Side-chain changes in a minibinder against a Streptomyces NmrA-like protein

A lone phenylalanine, set in a loop near the N-terminus, stands out in the binding site of this NmrA-like family protein from Streptomyces. The rest of the site comprises a short strand, a largely hydrophobic helix face and part of a more distant helix. The binder is an 87-residue miniprotein. All structures and binding effects described here come from computation, not measurement.

Target sequence: MLRPSSFAANSLGWAAAVRAGEPVPNLTGDGASGVIDPHDIAEVAVAALLDAGHGGRTYTLTGPEAISVPGQAAVLAAVLGRPVGTRDLTPDEARTFLRTVWGFDDTRADHALAGMRYVRDGGNALVTEDVPRVLGRPARSFRQWAEDHQGAFRAA

Starting binder sequence: SLRELLSDERYRYEAADYLSRVLYNDDGRFPVKFTDEDVEELAEILEKSSGQPVSLDSVREFLDEFSSQFSDYGNPFDYFAYLEELR

Computed backbone of the complex, before any changes:
Amino acid sequence: MLRPSSFAANSLGWAAAVRAGEPVPNLTGDGASGVIDPHDIAEVAVAALLDAGHGGRTYTLTGPEAISVPGQAAVLAAVLGRPVGTRDLTPDEARTFLRTVWGFDDTRADHALAGMRYVRDGGNALVTEDVPRVLGRPARSFRQWAEDHQGAFRAA
Amino acid sequence: SLRELLSDERYRYEAADYLSRVLYNDDGRFPVKFTDEDVEELAEILEKSSGQPVSLDSVREFLDEFSSQFSDYGNPFDYFAYLEELR
């Protein structure tokens, strides 16, 4: 069973705000997550299918560091060579954002808010060695992901 | 066989590269199921790279196994369900 942490690609939801020079909405305060590159997820998943030695095991897939939304914004700023700000949302603003921007119904928004509170409180700061253990190489960092995808954050 | 083909690191990497691009779709959802187009595209990539025929049925079976490794709560915006499984 594979359990990926927060995807680096989720930051693509900020691309329009970043291109416009607007602050990134932050729903998780200073809470950090072991943000993972989807490429590492795919490589681990393929490797696990080809090697029966992984059968019955559970892997928690993280990047190499726990990084917060402000931390990710700082990385994007460094990669893009310009400021990337954040704006902390209150719980009411976060619910409105989830309902109106992401289109979540009440049940889905409640689940997301509970998870975001857990992240905000430091509960998702886990970093594991499962990616390097399976792949025989370091996990890709958020900075590496951002360098590869920086085009999405730049004006045309 | 597809398993033998993917034992070669080159073709394994290409499969993973393709799959990483479809893991986060238009809605930011983690795709649990692959479309017929995903099956056809992966088969074409692997045939072109390897020079060997790759059956659509073998790719479909592989992708079903691939997706079965993730829980129904593999969606990246469902942190609560993911974190409950960690407890």
């Amino acid at each position: 069973m594979l359990r990926p942490s927060s995807f680096a690609a989720n930051s693509l939801g900020w691309a329009a705000a970043v291109r416009a020079g607007e602050p990134v909405p932050n729903l998780t305060g200073d809470g950090a997550s072991g943000v993972i590159d989807p490429h590492d997820i795919a490589e681990v998943a393929v490797a696990a299918l080809l090697d029966a030695g992984h059968g019955g095991r559970t892997y928690t897939l993280t990047g190499p560091e726990a990084i917060s939304v402000p931390g990710q914004a700082a990385v994007l700023a460094a990669v893009l060579g310009r400021p990337v700000g954040t704006r902390d949302l209150t719980p009411d603003e976060a619910r409105t954002f989830l309902r109106t921007v992401w289109g979540f119904d009440d049940t889905r928004a409640d689940h997301a808010l509970a998870g975001m509170r857990y992240v905000r409180d430091g509960g998702n700061a886990l970093v594991t060695e499962d990616v390097p253990r399976v792949l025989g190489r370091p996990a890709r960092s958020f900075r590496q992901w951002a360098e590869d995808h920086q085009g999405a954050f730049r004006a045309a | 066989s597809l398993r033998e083909l993917l034992s070669d690191e080159r073709y394994r990497y290409e499969a993973a590269d393709y799959l990483s691009r479809v893991l986060y779709n238009d809605d930011g959802r983690f795709p649990v199921k692959f479309t017929d187009e995903d099956v056809e595209e992966l088969a074409e990539i692997l045939e072109k790279s390897s020079g060997q025929p790759v059956s659509l049925d073998s790719v479909r079976e592989f992708l079903d196994e691939f997706s079965s490794q993730f829980s129904d709560y593999g969606n990246p915006f469902d942190y609560f369900a993911y974190l409950e499984e960690l407890r």

Each round alters the current lead, initially the starting binder, and is compared with it. Changes always refer to binder positions.

Round 1 combines R3H in helix 1 with F62E in helix 4. Arg3 hydrogen-bonds to the backbone of target Leu49, and Phe62 rests against target Val46 and Leu49. The variant is predicted to perform far worse than the current lead and is dropped. No reliable pose emerges, so its contacts are unknown. Histidine may be too short for the hydrogen bond, and glutamate would put a charge against hydrophobic side chains, but the two effects cannot be separated.

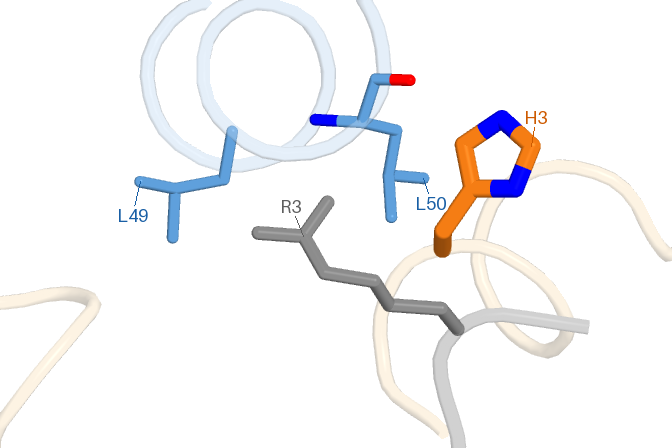
R3H overlaid on the earlier pose beside target Leu49 and Leu50, with the old side chain gray, the new one orange and target residues blue. In every panel, a dashed line is a polar contact in that particular model; a bond that most other predictions lack is treated as absent in the text.

Round 2 pairs A16I in helix 2 with L23I in the following loop. Ala16 touches target Ala42 and Glu43, and Leu23 touches target Ile41. With both changes in place, predicted binding is stronger, and the variant becomes the current lead. Ile16 keeps the alanine's partners and adds target His39 and Val46, while Ile23 adds target Pro38. Elsewhere, binder Phe80 gains target Tyr118, binder Tyr13 loses target His39, and binder Phe62 loses target Val46. The branched side chains probably cover the target helix more fully, although neither can be credited alone.

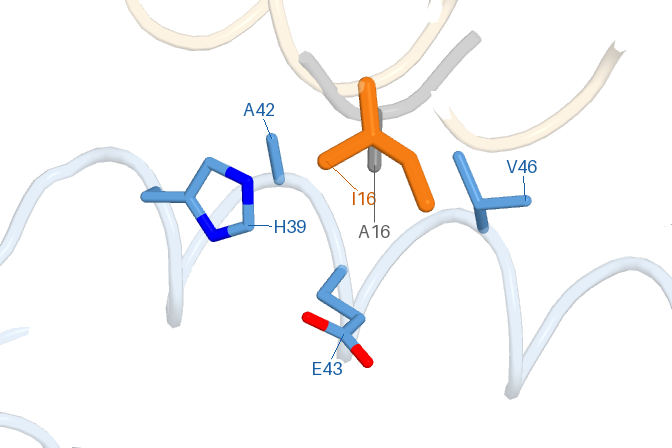
A16I with target His39, Ala42, Glu43 and Val46.

Round 3 introduces D27A and Q69R. Asp27, in a loop, only grazes target Trp102. Gln69, in helix 4, lies against target Leu2, Ala45 and Leu49, hydrogen-bonds to the Ala45 backbone, and pairs its own backbone with that of Leu2. Modelled binding moves downward, and the changes are discarded. Ala27 brushes target Asn10, while Arg69 retains packing with Leu2 and Leu49 but neither hydrogen bond. The pose shifts, and binder Ile16 loses target Ala42. The longer, charged arginine plausibly fits poorly where glutamine links strand and helix, though D27A may contribute.

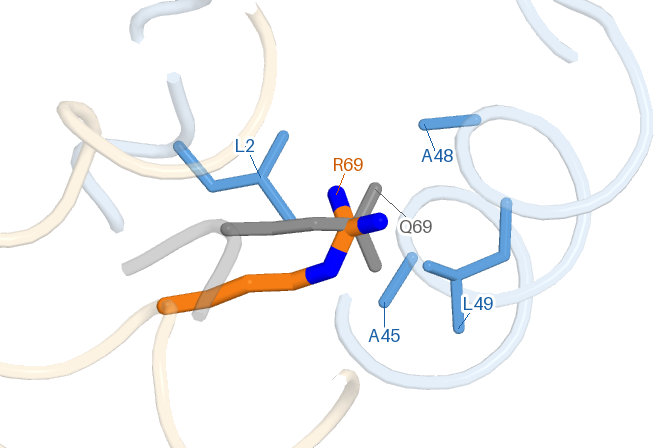
Q69R with target Leu2, Ala45, Ala48 and Leu49.

Round 4 tests two loop changes, F30M and F70L. Phe30 contacts target Phe7 and Ile41, and Phe70 sits among target Leu2, Pro4, Ile41 and Ala45. The variant is predicted to perform on par with the current lead, which is retained. Met30 keeps only Phe7 and Leu70 only Leu2. The binder also repositions, bringing its Ile23 against target Ala42, which may offset some of the lost packing.

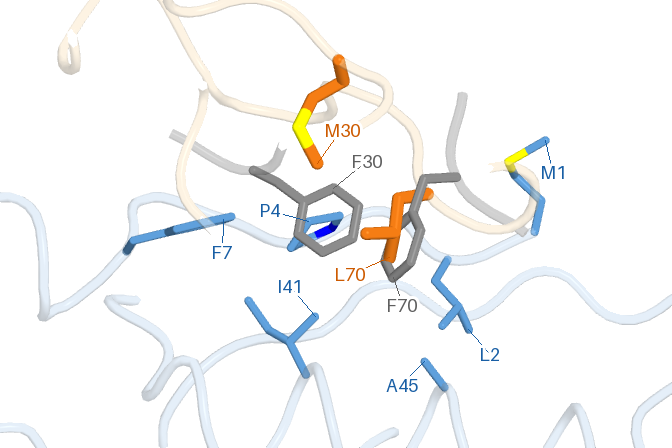
F70L and F30M with target Leu2, Pro4, Phe7, Ile41 and Ala45.

Round 5 makes the change F77V in the C-terminal loop, where Phe77 lies against target Ala112 and Met116. With valine in place, expected binding is about the same, and the change is not kept. Val77 has no consistent partner on the target, which suggests that the ring's packing contributes little.

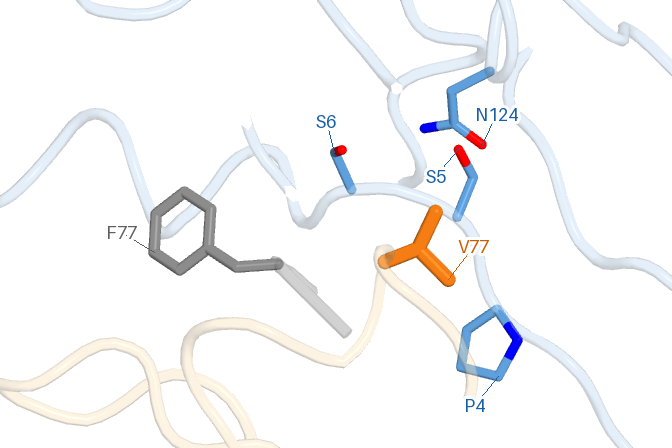
F77V near target Pro4, Ser5, Ser6 and Asn124, with the old binder overlaid on the new pose.

Round 6 combines G28H with F70L. Gly28, in a loop, skims target Asn10, while Phe70 bridges target Leu2 and Pro4 to Ile41 and Ala45. Computed binding falls, and the current lead stands. Leu70 again reaches only Leu2, and His28 makes glancing contact with target Asn10 and Arg108. Binder Asp27 gains a backbone hydrogen bond to Arg108, but binder Arg12 loses target Val46. Since F70L was tolerated alongside F30M, the decline may reflect the loss of a flexible glycine, the thinner packing at position 70, or both.

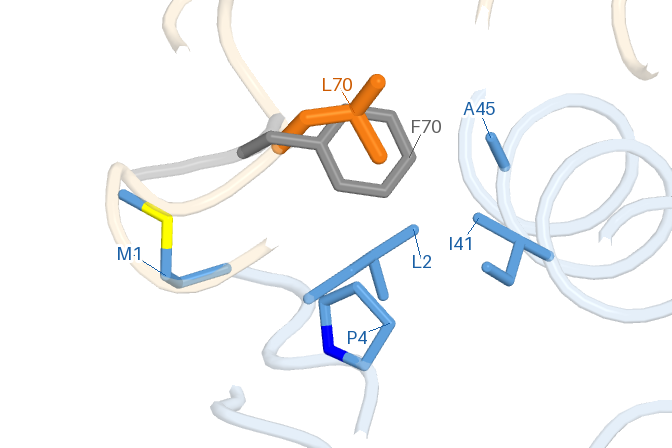
F70L with target Met1, Leu2, Pro4, Ile41 and Ala45.

Round 7 enlarges a ring with F30W, where Phe30 meets target Phe7 and Ile41. The variant is predicted to match the current lead and is not adopted. Trp30 keeps Phe7 and trades Ile41 for target Pro4, and binder Ser71 gains a backbone hydrogen bond with target Leu2. The position appears to accept large hydrophobic side chains of varied shape.

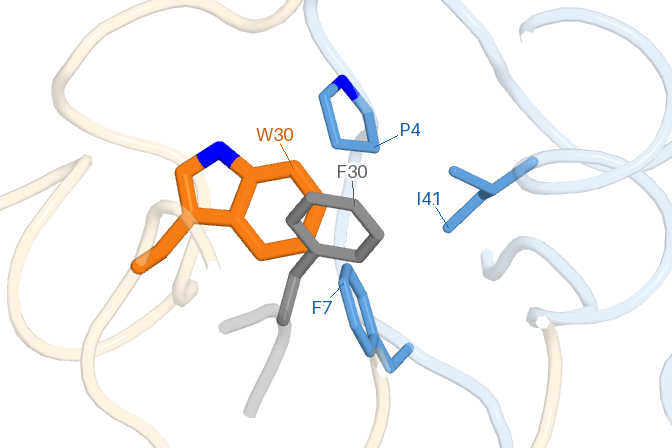
F30W with target Pro4, Phe7 and Ile41, with the old binder overlaid on the new pose.

Round 8 tests F70I alone, replacing the ring that contacts target Leu2, Pro4, Ile41 and Ala45. With isoleucine in place, predicted binding is weaker, so Phe70 stays. Ile70 holds Leu2 and Pro4 on the strand but loses Ile41 and Ala45 on the helix. A backbone hydrogen bond gained between binder Ser71 and target Leu2 does not compensate. The shorter side chain probably cannot span the gap between strand and helix.

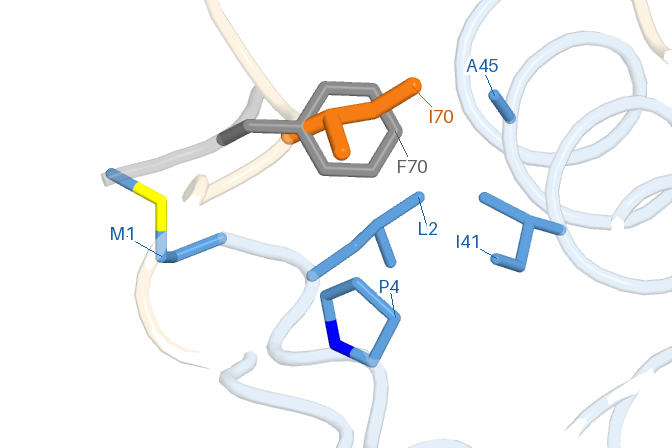
F70I with target Met1, Leu2, Pro4, Ile41 and Ala45.

Round 9 introduces L83F and E84V near the C-terminus. Leu83 leans on target Tyr118, which Glu84 only grazes. Modelled binding moves neither up nor down, and the changes are set aside. In a shifted pose, Phe83 meets target Ala112 and Met116, while Val84 contacts target Phe7 and forms a backbone hydrogen bond to target Asn10. Binder Phe77 loses Met116, so the tail may simply be exchanging one weak arrangement for another.

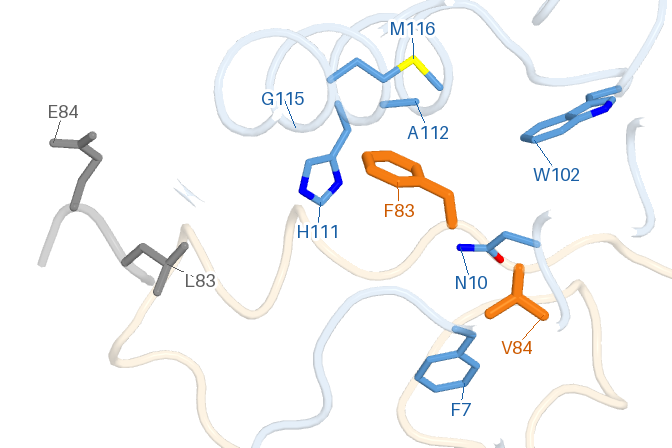
L83F and E84V with target Phe7, Asn10, Ala112 and Met116, with the old binder overlaid on the new pose.

Round 10 pairs F70W with E84K. Phe70 is nested among target Leu2, Pro4, Ile41 and Ala45, and Glu84 lies at the fringe of target Tyr118. The variant is predicted to perform worse than the current lead and is dropped. Trp70 keeps Leu2, Ile41 and Ala45 but loses Pro4, and Lys84 finds no stable partner. Other contacts rearrange, with binder Tyr13 regaining target His39 and binder Arg12 losing target Val46. The larger ring may fit less well, but the charge reversal at position 84 could also be responsible.

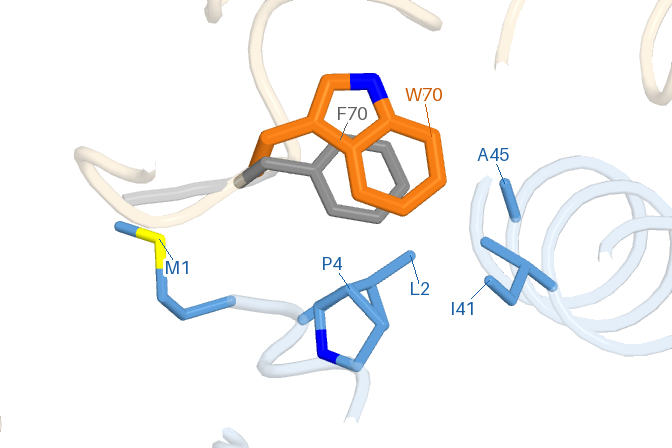
F70W with target Met1, Leu2, Pro4, Ile41 and Ala45.

Round 11 makes the change S7Q in helix 1, where Ser7 only brushes target Leu50. With glutamine in place, predicted binding is stronger, and the variant becomes the current lead. Gln7 makes the same marginal contact, while binder Phe62 regains target Val46. The local contacts do not explain the gain. Glutamine favors helices more than serine does, so an indirect effect on the binder's fold is possible.

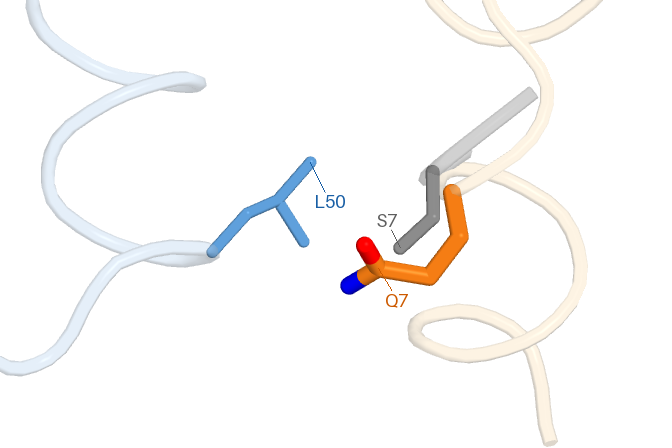
S7Q beside target Leu50.

Round 12 tests R29F at a loop position where Arg29 has no lasting target contact. Computed binding stays level, and the change is not carried forward. Phe29 also fails to engage the target, which probably explains why exchanging a charge for a ring matters so little.

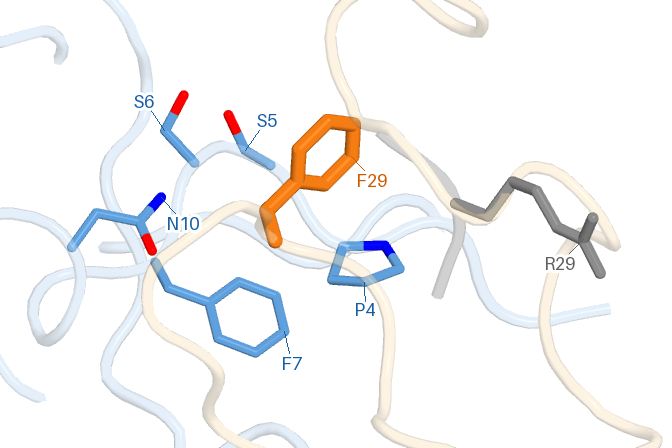
R29F near target Pro4, Ser6, Phe7 and Asn10, with the old binder overlaid on the new pose.

Round 13 introduces F77N. In the current lead, Phe77 only skims target Gly115 and Val119. The variant is predicted to perform comparably, and the current lead remains. Asn77 has no regular partner, the pose shifts, and binder Asp27 gains a backbone hydrogen bond to target Arg108. Together with the valine result, this suggests that position 77 is peripheral.

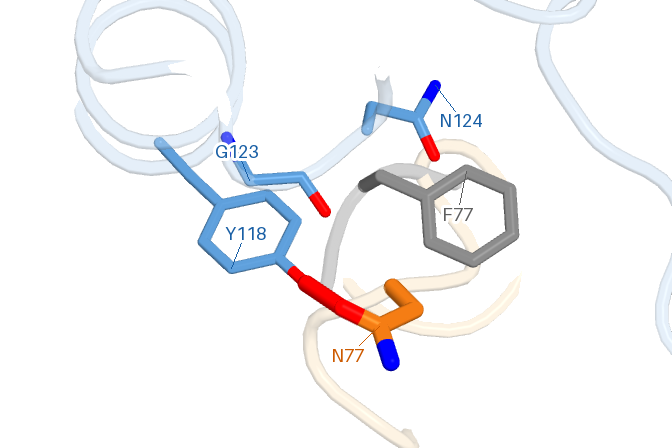
F77N near target Tyr118, Gly123 and Asn124, with the old binder overlaid on the new pose.

Round 14 combines D78P and Y82F, at tail positions that lack persistent target contacts. With both in place, expected binding is about the same, and neither is kept. The pose changes so that Pro78 meets target Phe7, Phe82 meets target Gly115, and binder Leu86 reaches target His111, while binder Phe62 loses target Val46. The new contacts may be too weak to matter or may be cancelled by that loss.

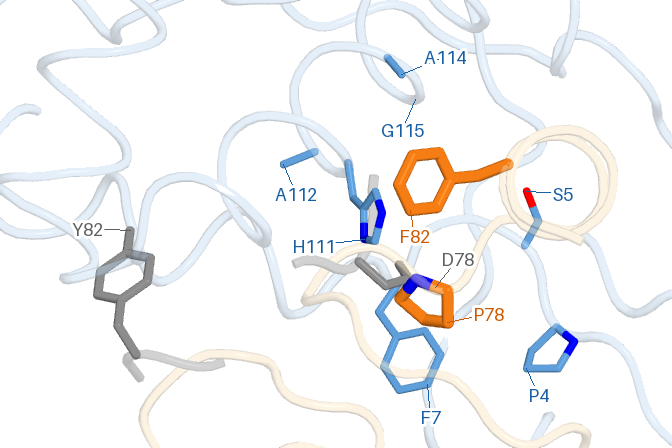
Y82F and D78P with target Phe7, His111 and Gly115, with the old binder overlaid on the new pose.

Round 15 tests I23F, where Ile23 sits against target Pro38 and Ile41. Modelled binding neither rises nor falls, so isoleucine stays. Phe23 keeps both partners and adds target Phe7 and Ala42. There appears to be room for a ring, but the contacts do not explain why wider coverage brings no benefit.

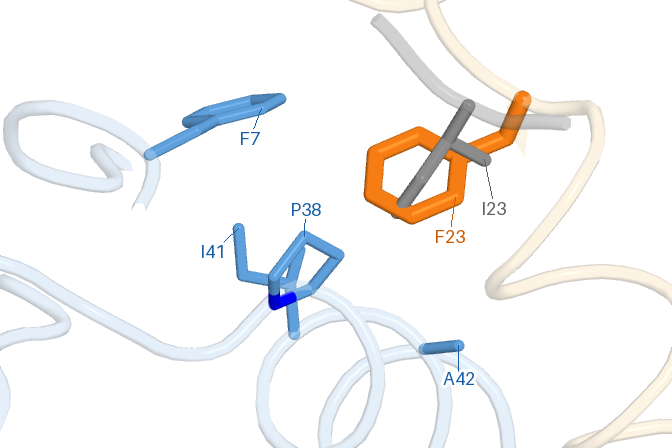
I23F with target Phe7, Pro38, Ile41 and Ala42.

Round 16 introduces A81P in the tail, where Ala81 has no steady partner. The variant is predicted to perform on par with the current lead and is not adopted. Pro81 likewise stays off the target, the pose shifts, and binder Phe30 loses target Pro4. Stiffening the backbone here seems to matter little.

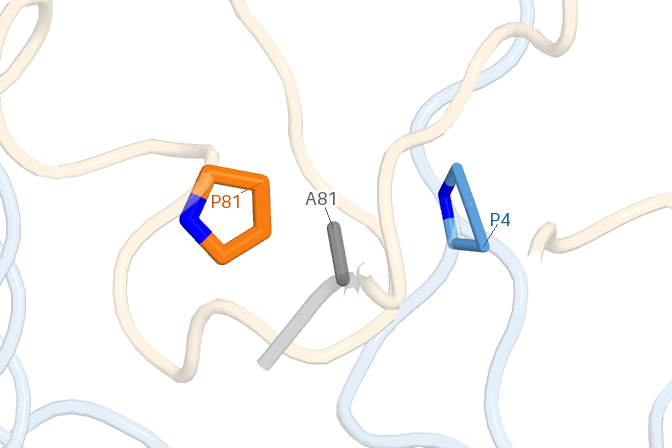
A81P near target Pro4, with the old binder overlaid on the new pose.

Round 17 makes the change L83E. In the current lead, Leu83 no longer contacts the target consistently. With glutamate in place, predicted binding is about the same, and the change is not kept. The pose shifts, but Glu83 also remains unengaged, so its charge can probably stay in solvent.

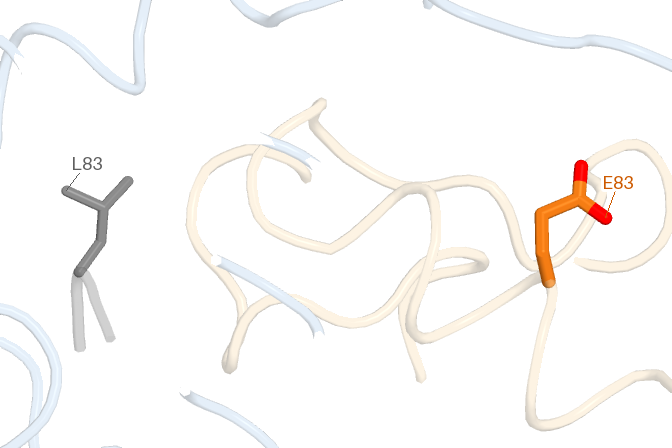
L83E with the old binder overlaid on the new pose and no target residue close enough to be drawn.

The best design overall is the round 11 variant, carrying S7Q, A16I and L23I. It is predicted to bind far better than the starting binder, and its interface is modelled with confidence.

Final binder sequence: SLRELLQDERYRYEAIDYLSRVIYNDDGRFPVKFTDEDVEELAEILEKSSGQPVSLDSVREFLDEFSSQFSDYGNPFDYFAYLEELR

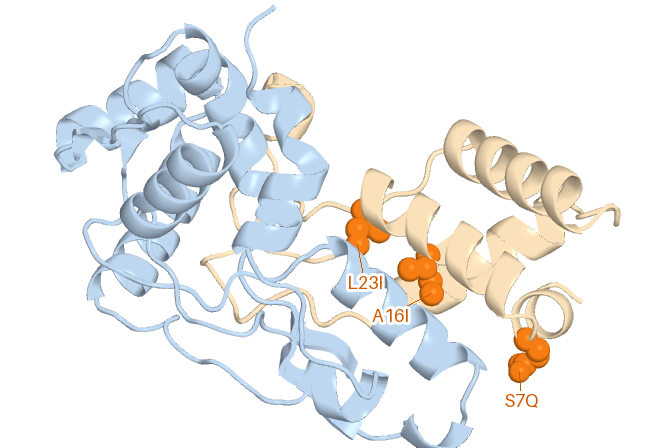
The whole final complex, with the target pale blue, the binder pale orange and side chains that differ from the start as orange spheres.

The predictions favor hydrophobic coverage of the target helix from Pro38 to Leu50, joined to backbone pairing with the N-terminal strand. Binder Ile16 and Ile23, favored as a pair, cover the first part of that helix, and position 23 also accepts phenylalanine. Binder Phe62 and Phe66 lie over target Val46, while binder Arg3, Leu6 and Arg12 gather around target Leu50. Phenylalanine at position 70 spans strand and helix, and no replacement tested improves on it. Binder Gln69 and Ser71 hydrogen-bond through their backbones to target Leu2, with Gln69 also bonding to target Ala45. Position 30 suits a large hydrophobic side chain against target Phe7, and glutamine is preferred to serine at binder position 7.

The predictions argue against isoleucine at position 70. Less conclusively, because each came with a second change, they also disfavor tryptophan there, arginine at 69, histidine at 3 or 28, and glutamate at 62. Changes at position 29 and in the C-terminal tail bring no predicted gain, even when they add contacts.